Client: The target is a transcription regulator PadR N-terminal domain-containing protein from unclassified Candidatus Heimdallarchaeota.

Target sequence: MYKDKKYKPVDRLWKKLRLDNLWMWILKLLMEENKYAYELRQEIKERFKFEPATVTSYAVLYRLERQGYVSEASRSKTPNRKYYEITDLGKEAFELAKKVLNGTMTELLETTE

Starting minibinder: SKEEIREFKKKLLKRLYKDIKVLKSPETKKKLGENADEALELYKKLVKEAEELGDESPEEVKDMFLDVYDKIKKDMKIDEAIAAAASQ

Modelled complex:
Amino acid sequence: MYKDKKYKPVDRLWKKLRLDNLWMWILKLLMEENKYAYELRQEIKERFKFEPATVTSYAVLYRLERQGYVSEASRSKTPNRKYYEITDLGKEAFELAKKVLNGTMTELLETTE
Amino acid sequence: SKEEIREFKKKLLKRLYKDIKVLKSPETKKKLGENADEALELYKKLVKEAEELGDESPEEVKDMFLDVYDKIKKDMKIDEAIAAAASQ
Repeated sequence: MYKDKKYKPVDRLWKKLRLDNLWMWILKLLMEENKYAYELRQEIKERFKFEPATVTSYAVLYRLERQGYVSEASRSKTPNRKYYEITDLGKEAFELAKKVLNGTMTELLETTE
Repeated sequence: SKEEIREFKKKLLKRLYKDIKVLKSPETKKKLGENADEALELYKKLVKEAEELGDESPEEVKDMFLDVYDKIKKDMKIDEAIAAAASQ
């Protein structure tokens, strides 16, 4: 995590890729396993070392559900918790996001011939 | 405006603390089990985040808080317990 004010644009990039694109990280985790909202927040903090605001995390998750990228899992590990699963549309969106990121790196690494 | 954000914070916090009282009650904990405890932890975080709202927060933040607040109650299956307590 870049905290040095000397590198402000890099810190902004780091934050933009994570906080402003939290949906990507949520979809990554749901690709691995169905989870409920609290688990998603905890795992993002522990594995990826950033902590979105609680309200933002739920707002993004509800938007993903409303737009059809995730849905309530038909079976959950505990009966009183709403588990989310990624949909086929969500899997497609995640794959496209990876292509966008890879394409961006390819272009940035290009040298003039 | 600054005044509208301050009034929103007061109103939202009042609602959150009222719901926290319901979630702490023995009746609610008996009915909801672990969901009551998780909801309580979530409400405490919402309280902290609402208290941290600055006077210059965008108007959209108010709608986001209200939308999330309403949907959390439904998704965690506590909306009926809260509504029943409000009718008493």

Consultant: All structures and outcomes discussed here are model predictions, not experimental findings.

Client: What do the binder mutations E38→Q and V68→A do?

Consultant: Predicted binding is greatly improved. On helix 3, Q38 trades a salt bridge with target R81 for a hydrogen bond to target Y36 and packing against target Y36 and Y38. On helix 4, the smaller A68 leaves target A59 but still touches V55 and Y58, perhaps letting the helices sit closer. Either mutation could be responsible, and both enter the baseline.

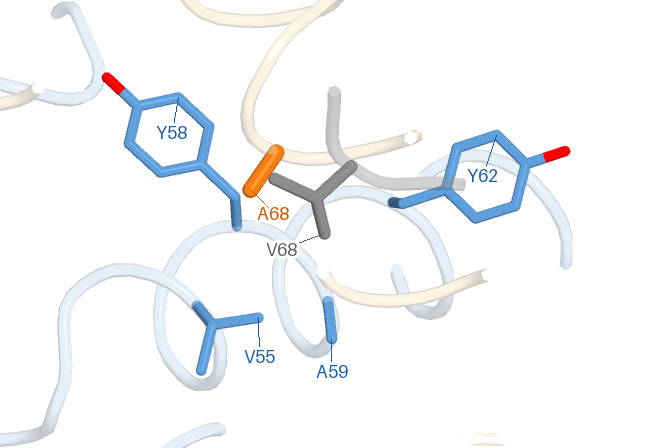
Binder V68→A beside target V55, Y58, A59 and Y62, with the old side chain gray, the new orange and target residues blue. These views use one predicted model apiece and draw its polar contacts as dashes; the text counts only contacts that most of the models share.

Client: What about Q38→M with E49→G?

Consultant: This design is far inferior by the score. It has no reliable modelled placement, so its contacts are unknown. Methionine cannot replace Q38's hydrogen bond, and glycine removes the helix 3 carboxylate that bonds to the backbone of target T54 and V55.

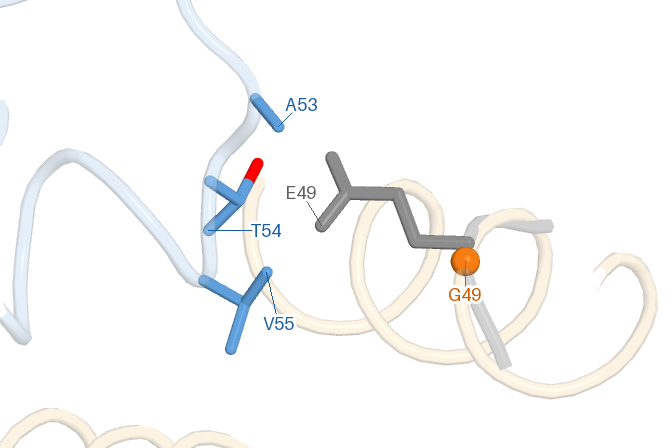
Binder E49→G, overlaid on the baseline pose, with target A53, T54 and V55.

Client: And L42→Q with K77→G?

Consultant: Predicted binding is essentially unchanged, so the baseline stays. Binder Q42 keeps leucine's packing against target Y38 and Y58 and adds a hydrogen bond to Y58. In the binder's loop, G77 replaces packing on target N80 with a backbone hydrogen bond.

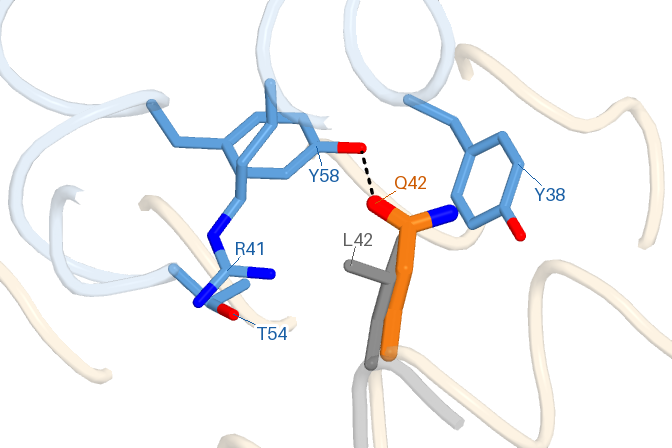
Binder L42→Q among target Y38, R41, T54 and Y58.

Client: Suppose L42→Q comes with K45→D instead.

Consultant: Predicted binding is improved, and both mutations carry forward. Binder Q42 again bonds to target Y58. On helix 3, K45 pairs with target E51 but sits near the positive R41. D45 instead forms a salt bridge with that arginine and a hydrogen bond to target T54. Turning repulsion into attraction plausibly helps, though K45→D is not tested alone.

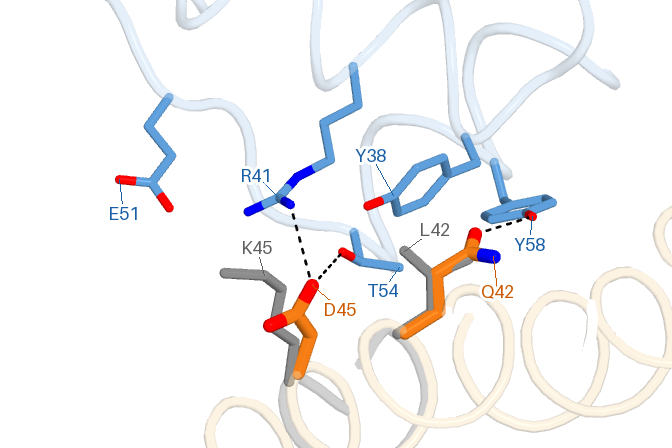
Binder L42→Q and K45→D with target Y38, R41, E51, T54 and Y58.

Client: How do Q38→Y and E41→P fare?

Consultant: The pair is inferior by the score. The binder's new tyrosine lies against target Y36 and R81, but the hydrogen bonds from binder positions 38 and 41 to target Y36 and Y38 disappear. Proline may also distort helix 3.

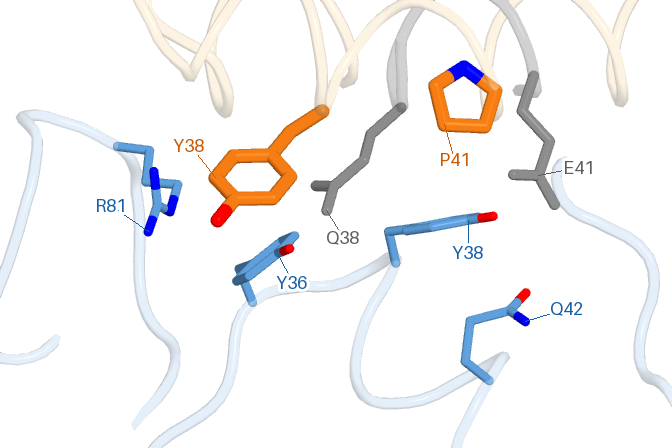
Binder Q38→Y and E41→P near target Y36, Y38, Q42 and R81.

Client: What happens with D67→I, K71→R and M76→L on helix 4?

Consultant: Predicted binding is improved, and all three join the baseline. I67 packs against target Y62, where aspartate has no stable contact. R71 keeps lysine's packing on target Y58 and Y62 and adds a salt bridge to E65 and a hydrogen bond to Y84, despite the nearby positive K82. L76, like methionine, touches target Y36. Their individual contributions are unresolved.

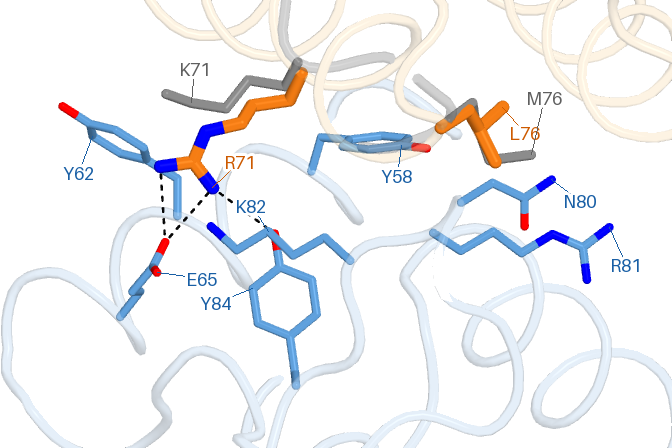
Binder K71→R and M76→L with target Y58, Y62, E65, N80, R81, K82 and Y84.

Client: What about Q42→E, E49→L and I67→V?

Consultant: Predicted binding is sharply reduced. Binder E42 gains a salt bridge to target R41, but binder D45 loses its own. L49 cannot hydrogen-bond to the backbone of target T54 and V55, a plausible cost. V67 still touches target Y62.

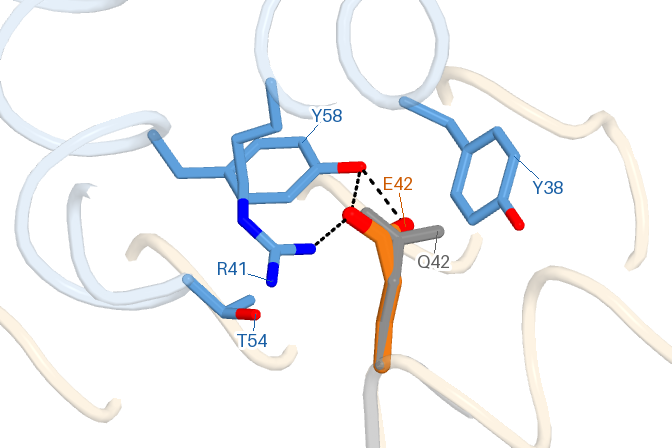
Binder Q42→E among target Y38, R41, T54 and Y58.

Client: And E49→R with L76→R?

Consultant: The result is far inferior by the score. R49 touches only target A53, giving up the backbone hydrogen bonds. R76 leaves target Y36 and bonds to N80 through its backbone, but brings positive charge beside R81. Binder E34 also loses its salt bridge to R81.

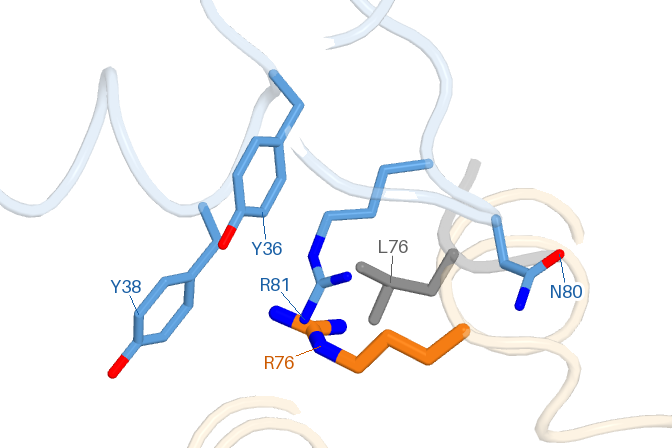
Binder L76→R near target Y36, Y38, N80 and R81.

Client: What do N35→L and Q42→S do?

Consultant: They reduce predicted binding. On helix 3, L35 rests against target R81 but lacks asparagine's hydrogen bonds to N80 and R81. S42 seems too short for glutamine's place, scarcely reaching target Y38, T54 and Y58.

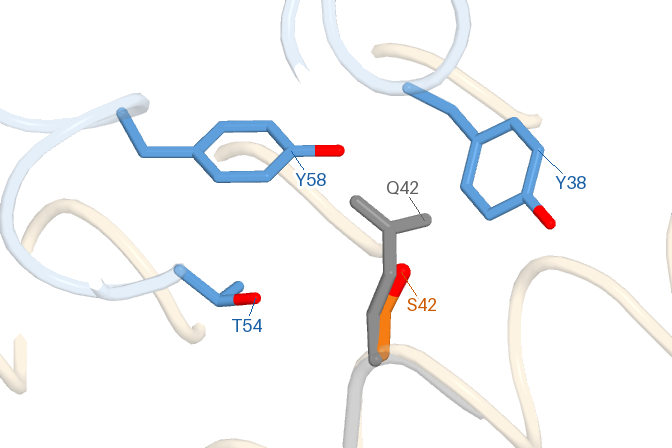
Binder Q42→S with target Y38, T54 and Y58.

Client: How about Q38→L, L46→M and R71→F?

Consultant: By the score, this design is inferior. L38 and F71 keep their packing against the target's tyrosines but lose the polar links to target Y36, E65 and Y84. On helix 3, M46 keeps target V55 but loses T54. Any of these losses could matter.

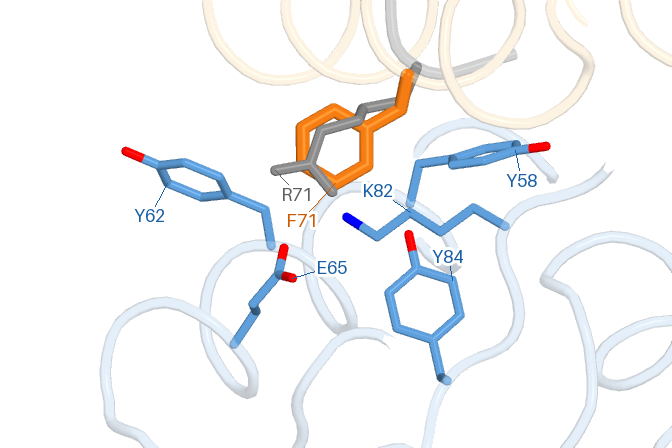
Binder R71→F beside target Y58, Y62, E65, K82 and Y84.

Client: What if E49→R is paired with L76→I?

Consultant: Predicted binding is reduced. R49 again lacks the backbone bonds, which fits the target's backbone NH groups needing an acceptor that arginine's side chain cannot supply. I76 loses target Y36 and only grazes R81, so it may share the blame.

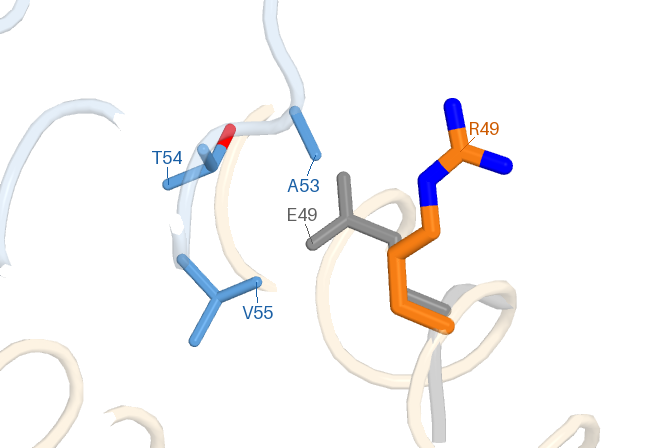
Binder E49→R with target A53, T54 and V55.

Client: And the charge reversals E41→K and R71→E?

Consultant: Together they are inferior by the score. Binder K41 still touches target Y38 but loses the hydrogen bond. Binder E71 no longer bonds to target Y84 and faces the negative target E65, probably turning attraction into repulsion.

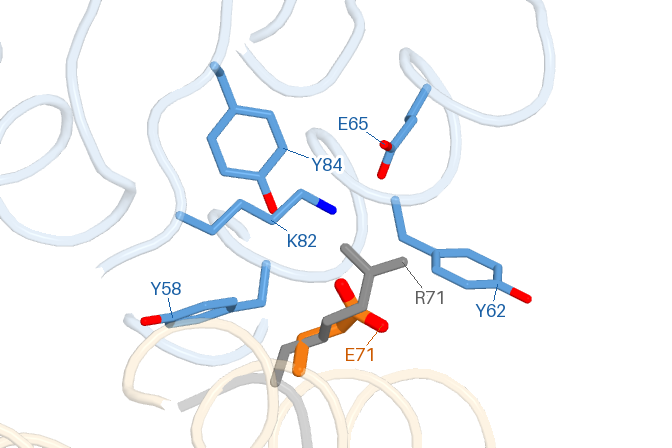
Binder R71→E beside target Y58, Y62, E65, K82 and Y84.

Client: What comes of Q38→E, F65→V and R71→A?

Consultant: Predicted binding is greatly reduced. Binder E38 returns to target R81 and abandons Y36. A71 retains only target Y58, losing Y62, E65 and Y84. On helix 4, V65 still touches target V55, though its smaller size may weaken packing.

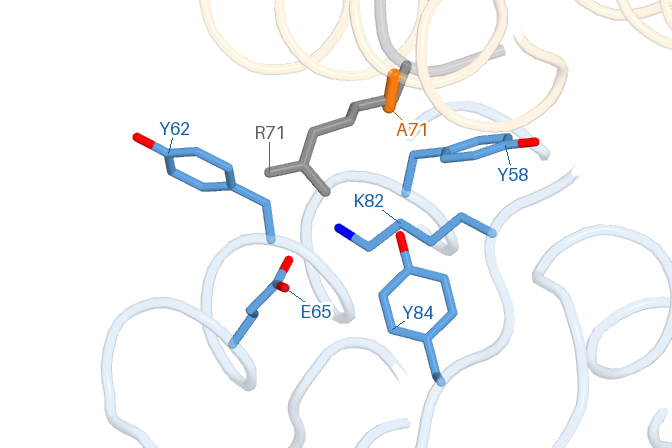
Binder R71→A beside target Y58, Y62, E65, K82 and Y84.

Client: What about R71→H with I72→V?

Consultant: Predicted binding is about the same, and neither is kept. H71 packs against target Y58 and Y62, and V72, like isoleucine, touches Y58. Arginine's links to target E65 and Y84 vanish, so they appear dispensable here. The contacts do not explain why this design fares better than the one with F71.

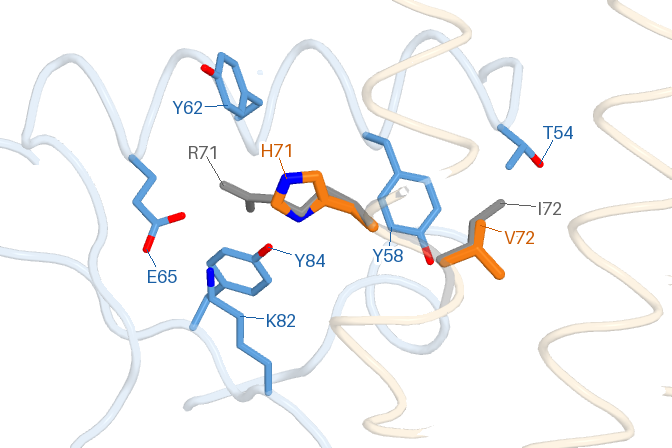
Binder R71→H and I72→V with target T54, Y58, Y62, E65, K82 and Y84.

Client: And A68→I with I72→Y?

Consultant: That design is far inferior by the score. Both larger side chains keep their partners, target V55 and Y58 for I68 and Y58 for Y72. However, binder E34 and N35 lose their bonds to the target's N80–R81 loop, suggesting that the added bulk shifts the binder.

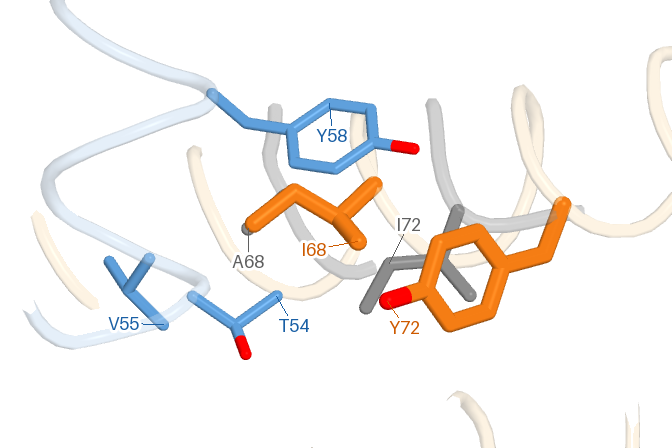
Binder A68→I and I72→Y against target T54, V55 and Y58.

Client: How do K77→G and S87→A fare?

Consultant: They leave predicted binding effectively unchanged, and the baseline stands. G77 exchanges packing on target N80 and R81 for a backbone bond to N80, while binder N35 loses its bond there. Position 87, on helix 5, has no lasting target contact either way.

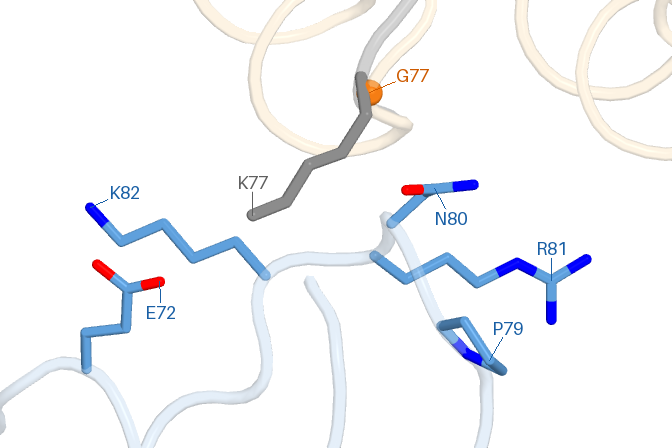
Binder K77→G near target E72, P79, N80, R81 and K82.

Client: What about E49→R with D75→G?

Consultant: Predicted binding is strongly reduced. The model cannot place this binder with confidence. Besides losing E49's carboxylate, it removes the D75 side chain, which in the baseline packs against target K82 and Y84 and bonds to Y84. Glycine may also loosen helix 4.

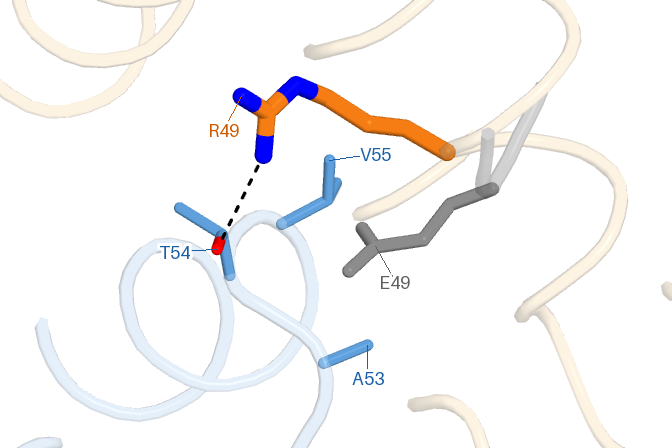
Binder E49→R with target A53, T54 and V55.

Client: And D45→N with L46→Y?

Consultant: By the score, the pair is far inferior. The neutral N45 loses the salt bridge to target R41 and the hydrogen bond to T54, hardly reaching either. Y46 keeps target V55 but loses T54, possibly because its ring fits poorly.

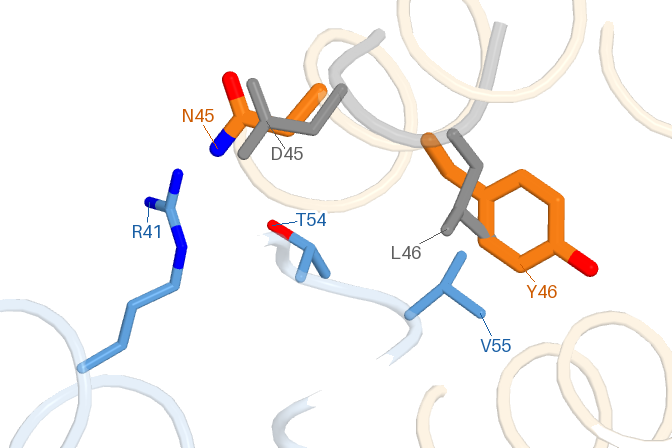
Binder D45→N and L46→Y with target R41, T54 and V55.

Client: Which design is best overall?

Consultant: The one carrying E38→Q, L42→Q, K45→D, D67→I, V68→A, K71→R and M76→L. Its predicted binding is greatly improved over the start, and its interface is modelled with confidence.

Final sequence: SKEEIREFKKKLLKRLYKDIKVLKSPETKKKLGENADQALEQYKDLVKEAEELGDESPEEVKDMFLIAYDRIKKDLKIDEAIAAAASQ

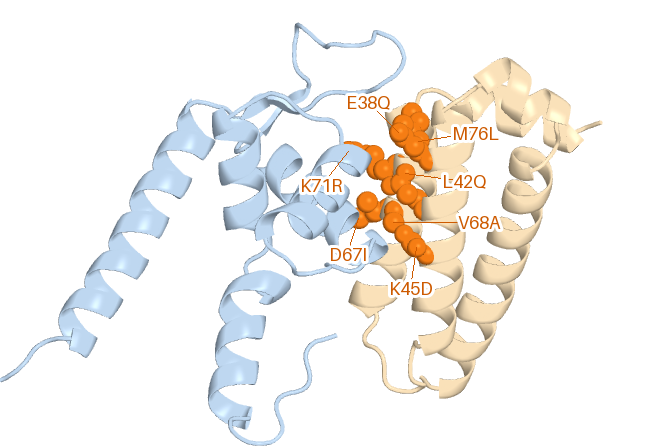
The final complex, with the target pale blue, the binder pale orange and side chains that differ from the start as orange spheres.

Client: What does this target want from a binder?

Consultant: The predictions favor polar anchors on helix 3 and snug packing on helix 4, though mutations come in groups, so each preference is an inference.

On helix 3, they favor acidic D45 facing target R41, and E49 accepting hydrogen bonds from the backbone of target T54 and V55. Every design replacing E49 scores lower. Binder Q38, E41 and Q42 combine packing with hydrogen bonds to target Y36, Y38 and Y58, respectively. Binder E34 and N35 hold the target's N80–R81 loop, and L46 covers target T54 and V55.

On helix 4, they favor a small A68 against target V55 and Y58, with hydrophobic F65, I67 and I72 nearby. Position 71 suits arginine or histidine lying on target Y58 and Y62. Binder D75 meets target K82 and Y84, and L76 covers target Y36.

The predictions disfavor added bulk at binder positions 46, 68 and 72, nonpolar replacements for the hydrogen-bonding residues, proline or glycine in the contact helices, and new like charges beside target E65 or R81.